# Recognition of YoeB by a Nanobody

The surface covered by this nanobody (VHH) consisted of a short strand and neighboring helices of the bacterial endoribonuclease YoeB. It presented aliphatic side chains among polar and charged ones.

Target sequence: MPKKQKLKNLELSSTALKDLAYWQRTDPKKVERINALIEAILENPEVGIGKPERLKYNWEGLWSRRIDHTHRILYMVQGDTLFIAQMRFHY

Starting nanobody: QLQLVESGGGLVQAGGSLRLSCTASGSTDDMGWFRQGPGKEREFVAYILGSNGKIYYADSVKGRFTISRDNAKNTLYLQMNSLKSEDTAVYYCAAFQIVYGAKFVWGKGTRVTVSS

Modelled complex:
């Protein structure tokens, strides 16, 4: 059986930090959604809520999950660290 | 439940300095400062990653503000030098906690007013 991949660390880009500020001010329920997505990603980066999708070619190495109809969380894994590139808009 | 309490806000003249503190009731991973000025959007100010200690600053405060933390005291600091009127804001401490489920936690804020 494949061993569960549990990530231990989180890093946020400068863009992700700006997006966090945006959501906390404008729609705190989106911060609750983002928390749930990050928890799911830390537990398993490839499977879970938000329709995980591996991005290709121009964005190789990145994944996305849906915050809502319009917005995505974009992320990648390096070792045991989850890197969040952004959490607003869509690529 | 993690709690964050900011202190050190107040009235200061332009060009002056002020040091903010934020005490956490327990262990945290990332910590940082955000602010919201009158009639303005909330913006990030400075942030320390728990994983490797990397520090980020907003362009508007680079060179003037210094973020630091004392893990033994569960306390985050923001040293603000060369203050400008546009630094007037409520300053919020934020932390990310991974231990009991991933979540961001916010303090109630401390007000900084920079007079000309």
């Amino acid at each position: 059986m494949p061993k569960k991949q549990k990530l231990k660390n989180l890093e946020l880009s400068s863009t992700a930090l700006k997006d966090l500020a945006y959501w906390q001010r404008t729609d705190p329920k989106k911060v609750e959604r983002i928390n749930a997505l990050i928890e799911a990603i830390l537990e398993n980066p490839e499977v879970g809520i938000g329709k995980p999708e591996r991005l290709k070619y121009n964005w190789e190495g990145l994944w996305s999950r849906r915050i809502d109809h319009t917005h995505r969380i974009l992320y990648m894994v390096q070792g045991d660290t989850l890197f969040i590139a952004q959490m607003r808009f869509h690529y | 439940q993690l709690q964050l309490v900011e202190s050190g806000g107040g009235l200061v003249q332009a060009g002056g300095s002020l040091r903010l503190s934020c005490t956490a009731s327990g262990s945290t991973d990332d910590m940082g400062w955000f602010r919201q000025g009158p009639g303005k959007e909330r913006e990030f100010v400075a942030y320390i990653l728990g994983s490797n200690g990397k520090i980020y600053y907003a362009d508007s405060v680079k060179g003037r503000f210094t973020i630091s933390r004392d893990n033994a005291k569960n306390t985050l600091y923001l040293q603000m030098n060369s203050l400008k009127s546009e630094d007037t804001a409520v300053y919020y401490c934020a932390a990310f906690q991974i231990v009991y489920g991933a979540k961001f936690v916010w303090g109630k804020g401390t007000r900084v007013t920079v007079s000309s």

All structures and binding effects were computed with a model, not measured. Numbering is sequential along each chain and follows no antibody scheme. Each step made one or more mutations in the reference, the best nanobody up to that point.

## 1. Leu49→Gln

Leu49 rested against Glu11 in the target strand. The predicted effect of glutamine was unfavorable for binding, and leucine stayed. No reliable pose emerged, so a need for nonpolar contact here could only be conjectured.

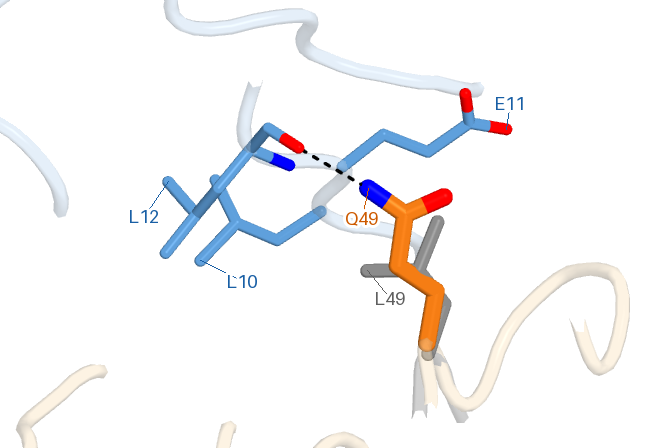
Leu49→Gln beside target Leu10, Glu11 and Leu12, with the old side chain gray, the new one orange and target residues blue. In every panel, a dashed line is a polar contact in that particular model; the text goes by what most predictions agree on, which may be fewer bonds.

## 2. Leu49→Phe

The same leucine, lying on target Glu11, became aromatic. Applied to the reference, Leu49→Phe strongly favored predicted binding and was carried forward.

The ring reached target Leu12 as well as Glu11. Elsewhere, binder Ser51 gained a hydrogen bond to Glu11, and binder Tyr56 and Phe104 met target Ser13 and Leu10, respectively. The larger side chain probably covered the strand more completely.

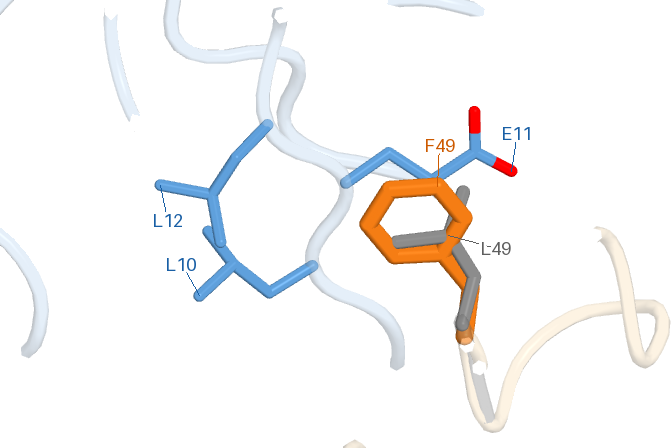
Leu49→Phe beside target Leu10, Glu11 and Leu12.

## 3. Ser51→Asp + Phe96→Tyr

Ser51 touched target Asn9 and hydrogen-bonded to Glu11, while Phe96 lay against target Leu10 and Ile38. Here the pair sharply lowered predicted binding and was dropped.

The complex could not be modelled with confidence. Aspartate may have repelled Glu11, or the tyrosine hydroxyl may have suited its nonpolar surroundings poorly.

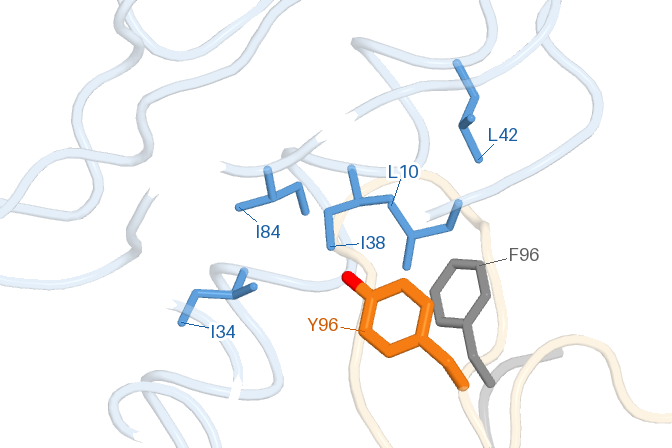
Phe96→Tyr laid onto the earlier pose, near target Leu10, Ile38 and Leu42.

## 4. Ala102→Ser

Ala102 sat against Ile38 and Glu39 on a target helix. The sequence containing serine was predicted to bind far more loosely, so alanine remained. Its placement was uncertain, but a hydroxyl pressed against the helix might have shed water without finding a new partner.

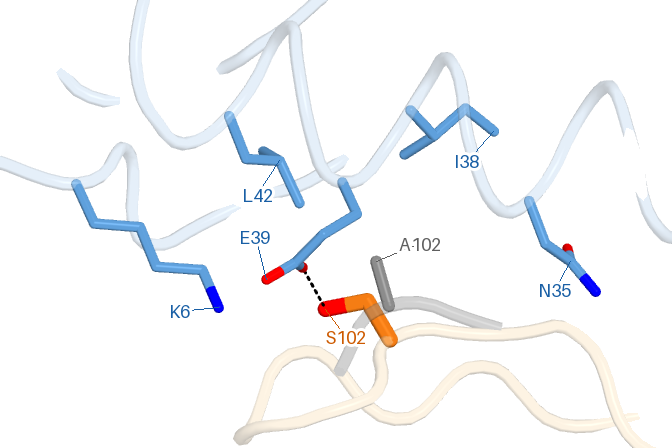
Ala102→Ser near target Asn35, Ile38 and Glu39.

## 5. Asp30→Asn + Lys103→Arg

Asp30 only grazed target Leu10 and Leu12, and Lys103 leaned on target Asn35. With both mutations present, the binder's modelled hold tightened, and this variant became the reference.

Asn30 hydrogen-bonded to the backbone of target Leu10, while Arg103 stayed on Asn35. Target Glu11 traded its hydrogen bonds with binder Ser51 and Asn52 for a salt bridge with binder Lys54. Binder Phe96 reached target Leu42, and binder Tyr47 left target Leu12. An amide can donate a hydrogen bond to backbone where a carboxylate cannot, which offered a plausible explanation, although neither mutation was tested alone.

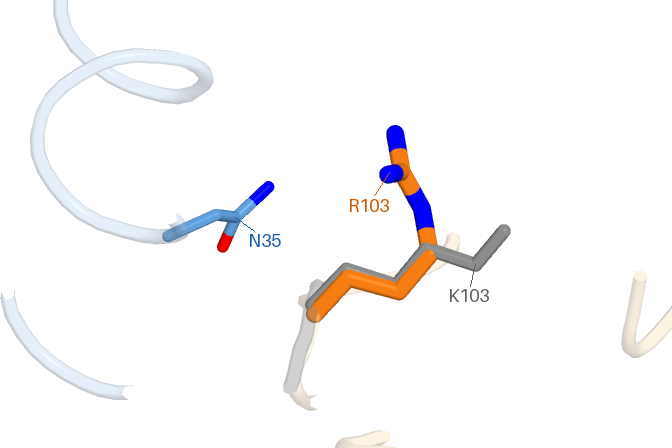
Lys103→Arg beside target Asn35.

## 6. Asp29→Glu + Phe104→Asn

Asp29 scarcely reached target Lys8. Phe104 lay among target Leu10, Leu12, Leu20 and Ile38, with its backbone hydrogen-bonded to target Asn35. The computed effect of the pair was highly unfavorable for binding, and the reference stood.

No dependable structure resulted. Removing a ring from the hydrophobic patch seemed the likelier cause, though the two mutations were not separated.

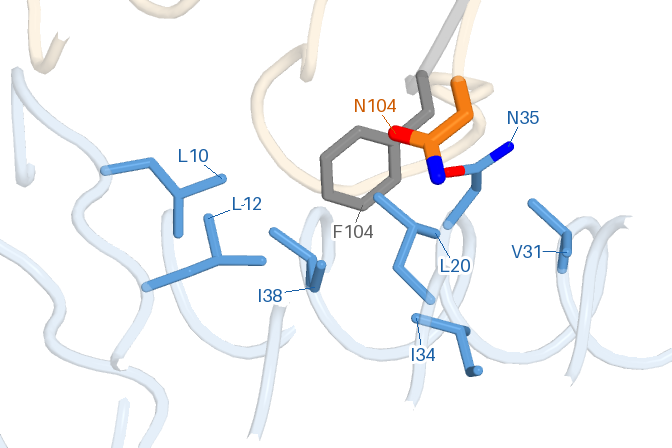
Phe104→Asn laid onto the earlier pose, among target Leu10, Leu12, Leu20 and Ile38.

## 7. Asn30→Leu

Asn30 was hydrogen-bonded to the backbone of target Leu10. Applied to the reference, leucine strongly disfavored predicted binding and was not kept. The pose was unresolved, but leucine is close to asparagine in size, which pointed to the missing amide.

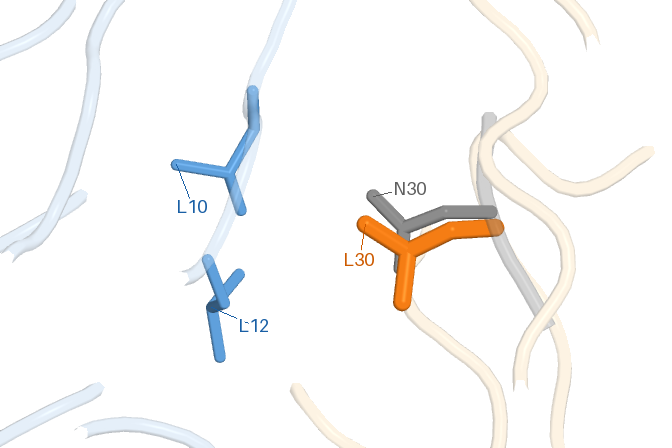
Asn30→Leu near target Leu10 and Leu12.

## 8. Phe49→Gln + Phe96→Trp

Phe49 covered target Glu11 and Leu12, and Phe96 touched target Leu10, Ile38 and Leu42. Here the mutations greatly lowered computed binding, and both phenylalanines stayed.

The model settled on no convincing arrangement. Poorer coverage of the strand, crowding by the larger indole, or both could have been responsible.

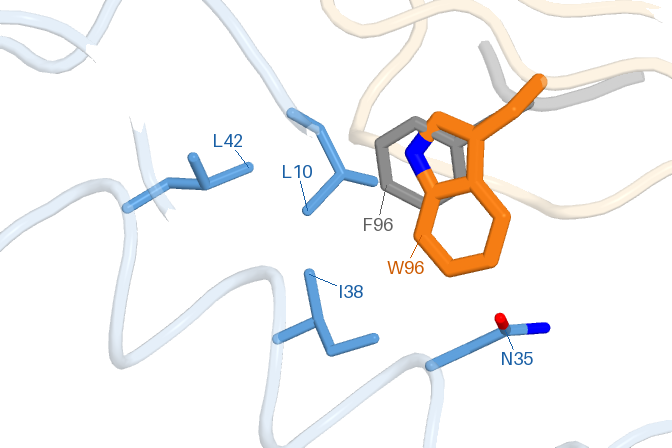
Phe96→Trp near target Leu10, Ile38 and Leu42.

## 9. Tyr56→Thr

Tyr56 spread over target Ser13, Ser14 and Leu17. The sequence containing threonine was predicted to bind more tightly and became the reference.

Thr56 kept only the contact with Leu17, so the contacts did not explain the gain. The ring was apparently dispensable.

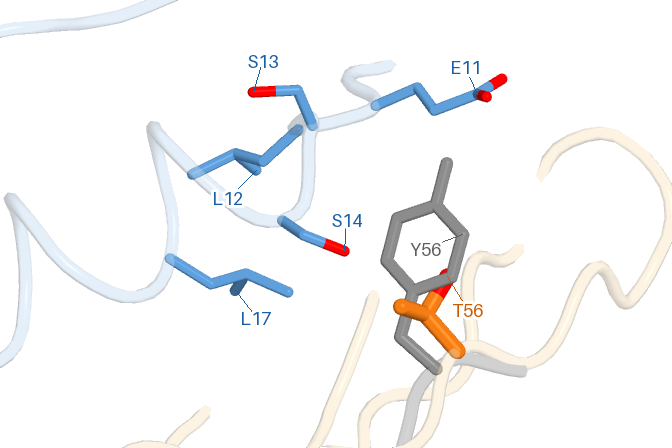
Tyr56→Thr beside target Ser13, Ser14 and Leu17.

## 10. Thr56→Phe + Ile98→Tyr

Thr56 touched target Leu17, while Ile98 lay against target Lys8 and Leu42. With both aromatic residues present, the expected hold loosened greatly, and neither was retained.

No trustworthy pose was obtained. Added bulk at either site may have prevented a close fit.

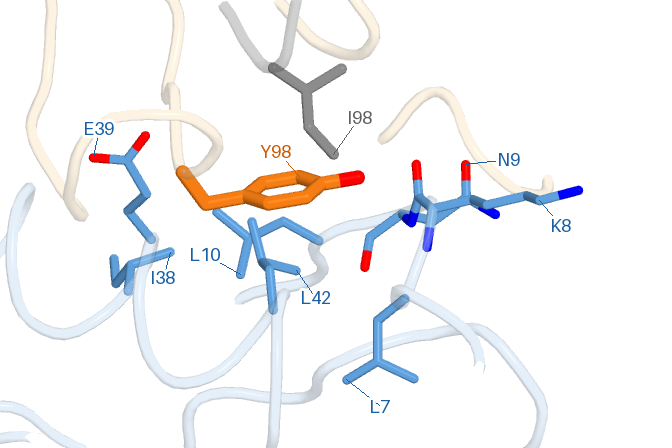
Ile98→Tyr laid onto the earlier pose, near target Lys8, Leu10 and Leu42.

## 11. Ile98→Gln

Ile98, still against target Lys8 and Leu42, was now replaced alone. The predicted effect of glutamine was favorable for binding, and it was carried forward.

Gln98 exchanged that packing for a hydrogen bond to the backbone of Lys8, and the backbone of binder Ala102 gained one to target Glu39. A flexible amide probably suited the loop leading into the target strand better than a branched hydrocarbon did.

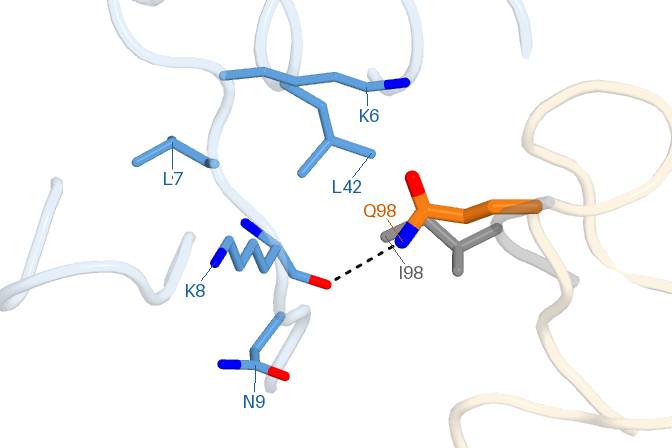
Ile98→Gln near target Lys8, Asn9 and Leu42.

## 12. Thr56→Lys

Thr56 rested on target Leu17. Applied to the reference, lysine was roughly neutral for predicted binding, so threonine stayed.

Lys56 touched target Ser13 as well as Leu17, and binder Asn52 regained its hydrogen bond to target Glu11. The methylene groups of lysine may have stood in for threonine, while the added contacts brought no evident benefit.

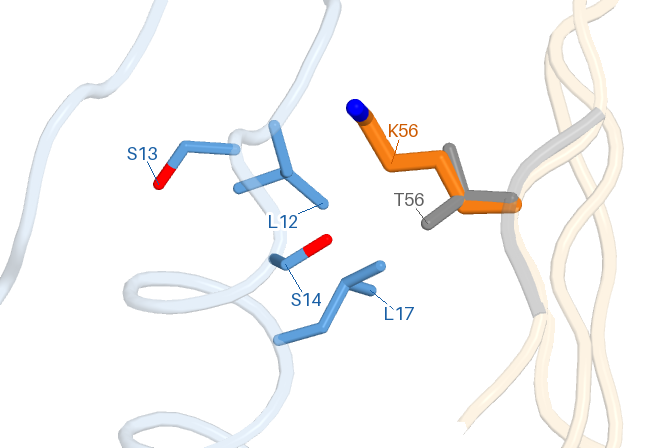
Thr56→Lys beside target Ser13, Ser14 and Leu17.

## 13. Phe49→Leu

Phe49, spanning target Glu11 and Leu12, reverted to the starting residue. Here leucine sharply lowered modelled binding and was set aside.

Leu49 reached only Glu11. Binder Tyr47 picked up target Leu12 and binder Trp106 hydrogen-bonded to target Gln24, but binder Phe34, Phe44 and Phe96 lost target Leu20, Ser14 and Leu42, respectively. As in step 2, direct reach from position 49 to Leu12 appeared to matter.

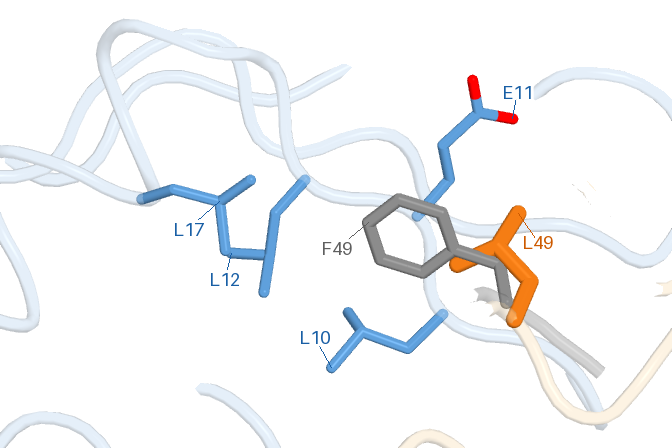
Phe49→Leu beside target Glu11, Leu12 and Leu17.

## 14. Asn30→Arg

Asn30 engaged the backbone of target Leu10. The sequence containing arginine was computed to bind much more loosely, and asparagine remained.

The geometry was left uncertain. Arginine also donates hydrogen bonds, but it was perhaps too long for this site or was repelled by target Lys8.

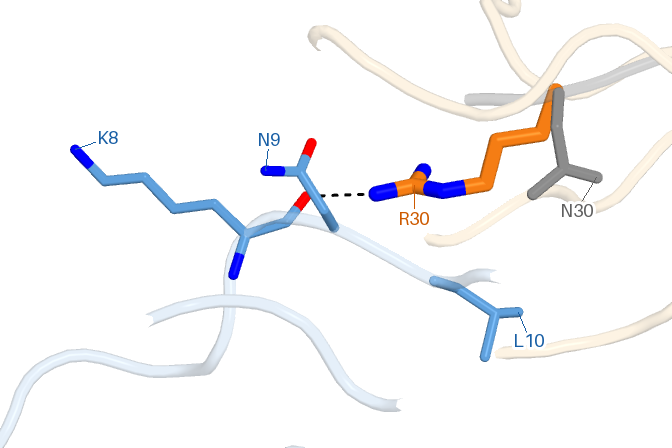
Asn30→Arg near target Lys8, Asn9 and Leu10.

## 15. Phe49→Gln + Gln98→Val

Phe49 lay over target Glu11 and Leu12, and Gln98 hydrogen-bonded to the backbone of target Lys8. With both replacements present, the predicted hold loosened, and the reference was unchanged.

Gln49 touched Glu11 and hydrogen-bonded to the backbone of Leu12, whereas Val98 found no lasting partner. Among other shifts, binder Ala102 lost its hydrogen bond to target Glu39. Keeping a link to Leu12 may have made the decline milder than in step 13, but neither mutation's share could be assigned.

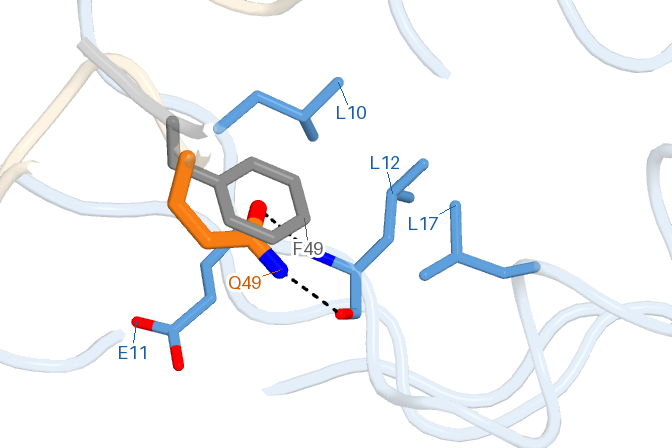
Phe49→Gln beside target Glu11, Leu12 and Leu17.

## 16. Ala102→Asp + Arg103→Tyr

Ala102 met target Glu39 through packing and a backbone hydrogen bond, and Arg103 rested on target Asn35. The modelled effect of the pair was strongly unfavorable for binding, and it was discarded.

The nanobody adopted a different pose, with Asp102 hydrogen-bonded to target Tyr57 and Tyr103 against target Leu55, Ser64 and Leu74. A carboxylate beside Glu39 could have destabilized the original arrangement, though the tyrosine may also have contributed.

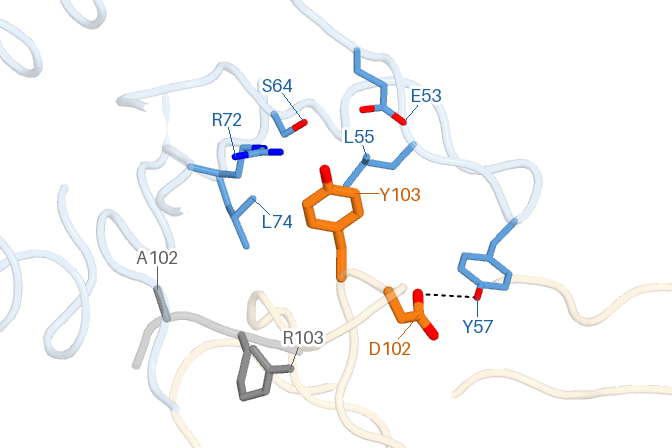
Ala102→Asp + Arg103→Tyr near target Leu55, Tyr57, Ser64 and Leu74, with the old binder laid onto the new pose.

## 17. Phe96→Val

Phe96 bridged Leu10 on the target strand and Ile38 and Leu42 on a target helix. Applied to the reference, valine heavily disfavored predicted binding and was not adopted. No well-defined complex emerged; valine was probably too short to span those residues.

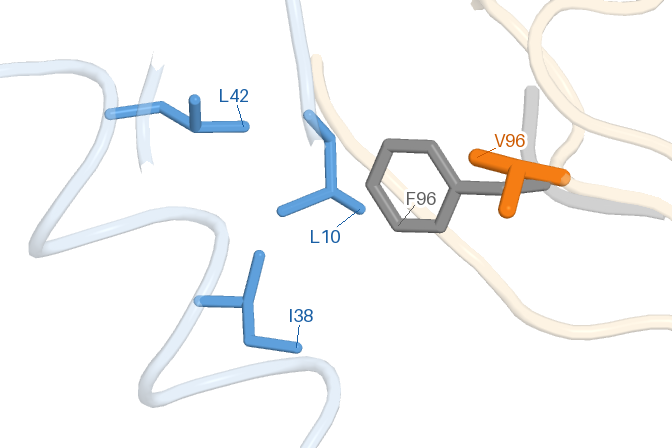
Phe96→Val near target Leu10, Ile38 and Leu42.

## 18. Phe96→Tyr

The same ring, among target Leu10, Ile38 and Leu42, received a hydroxyl. Here tyrosine lowered computed binding, and phenylalanine stayed.

Tyr96 kept Leu10 and Ile38 but lost Leu42. Binder Phe34 and Arg42 lost target Leu20 and Ala21, respectively, and the hydrogen bond from binder Ala102 to target Glu39 disappeared. Accommodating a polar tip in a nonpolar site probably disturbed the wider fit.

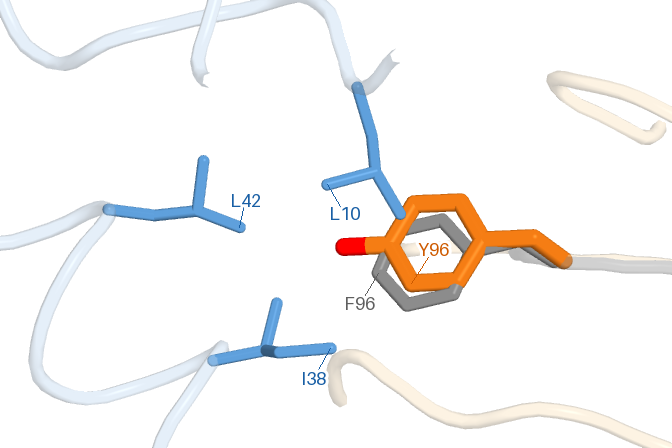
Phe96→Tyr near target Leu10, Ile38 and Leu42.

## 19. Phe49→Met

Phe49 covered target Glu11 and Leu12. The sequence containing methionine was predicted to bind about as tightly, and the reference was retained.

Met49 reached both residues. The contacts gained and lost elsewhere matched those seen with leucine in step 13, without the penalty. This suggested that reaching Leu12 mattered more than aromaticity.

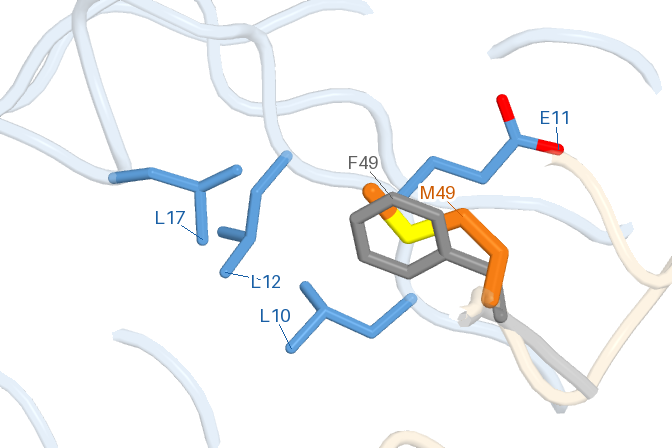
Phe49→Met beside target Glu11, Leu12 and Leu17.

## The resulting design

The best design arose in step 11 and carried Asp30→Asn + Leu49→Phe + Tyr56→Thr + Ile98→Gln + Lys103→Arg. Its predicted binding was far better than that of the start, and its interface was modelled with confidence.

Final nanobody: QLQLVESGGGLVQAGGSLRLSCTASGSTDNMGWFRQGPGKEREFVAYIFGSNGKITYADSVKGRFTISRDNAKNTLYLQMNSLKSEDTAVYYCAAFQQVYGARFVWGKGTRVTVSS

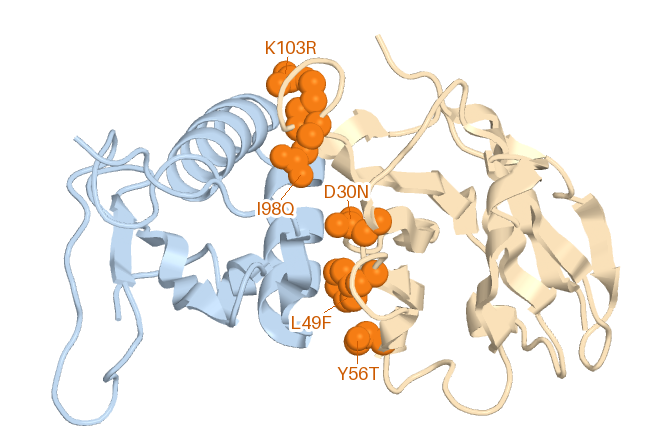
The final complex, with the target pale blue, the binder pale orange and side chains that differ from the start as orange spheres.

## What YoeB asked of a binder

The predictions favored a nonpolar center, with binder Phe96 and Phe104 covering target Leu10, Leu12, Leu20, Ile38 and Leu42. Phenylalanine outperformed both valine and tyrosine at position 96, while the evidence for Phe104 came from its contacts and a paired mutation. Binder Phe34, Phe44, Tyr47 and Trp106 extended the packing over the helices but were never varied.

Along the target strand and its adjoining loop, the predictions favored phenylalanine or methionine at binder position 49, reaching target Leu12, and amides that met the target backbone: asparagine at 30 and glutamine at 98. Threonine or lysine served at 56, and alanine at 102 and arginine at 103 fitted against a target helix.

The predictions argued against leucine or arginine at binder position 30, leucine or glutamine at 49, and tyrosine at 56. They also disfavored shrinking position 96 or making it more polar, and adding even a hydroxyl at 102.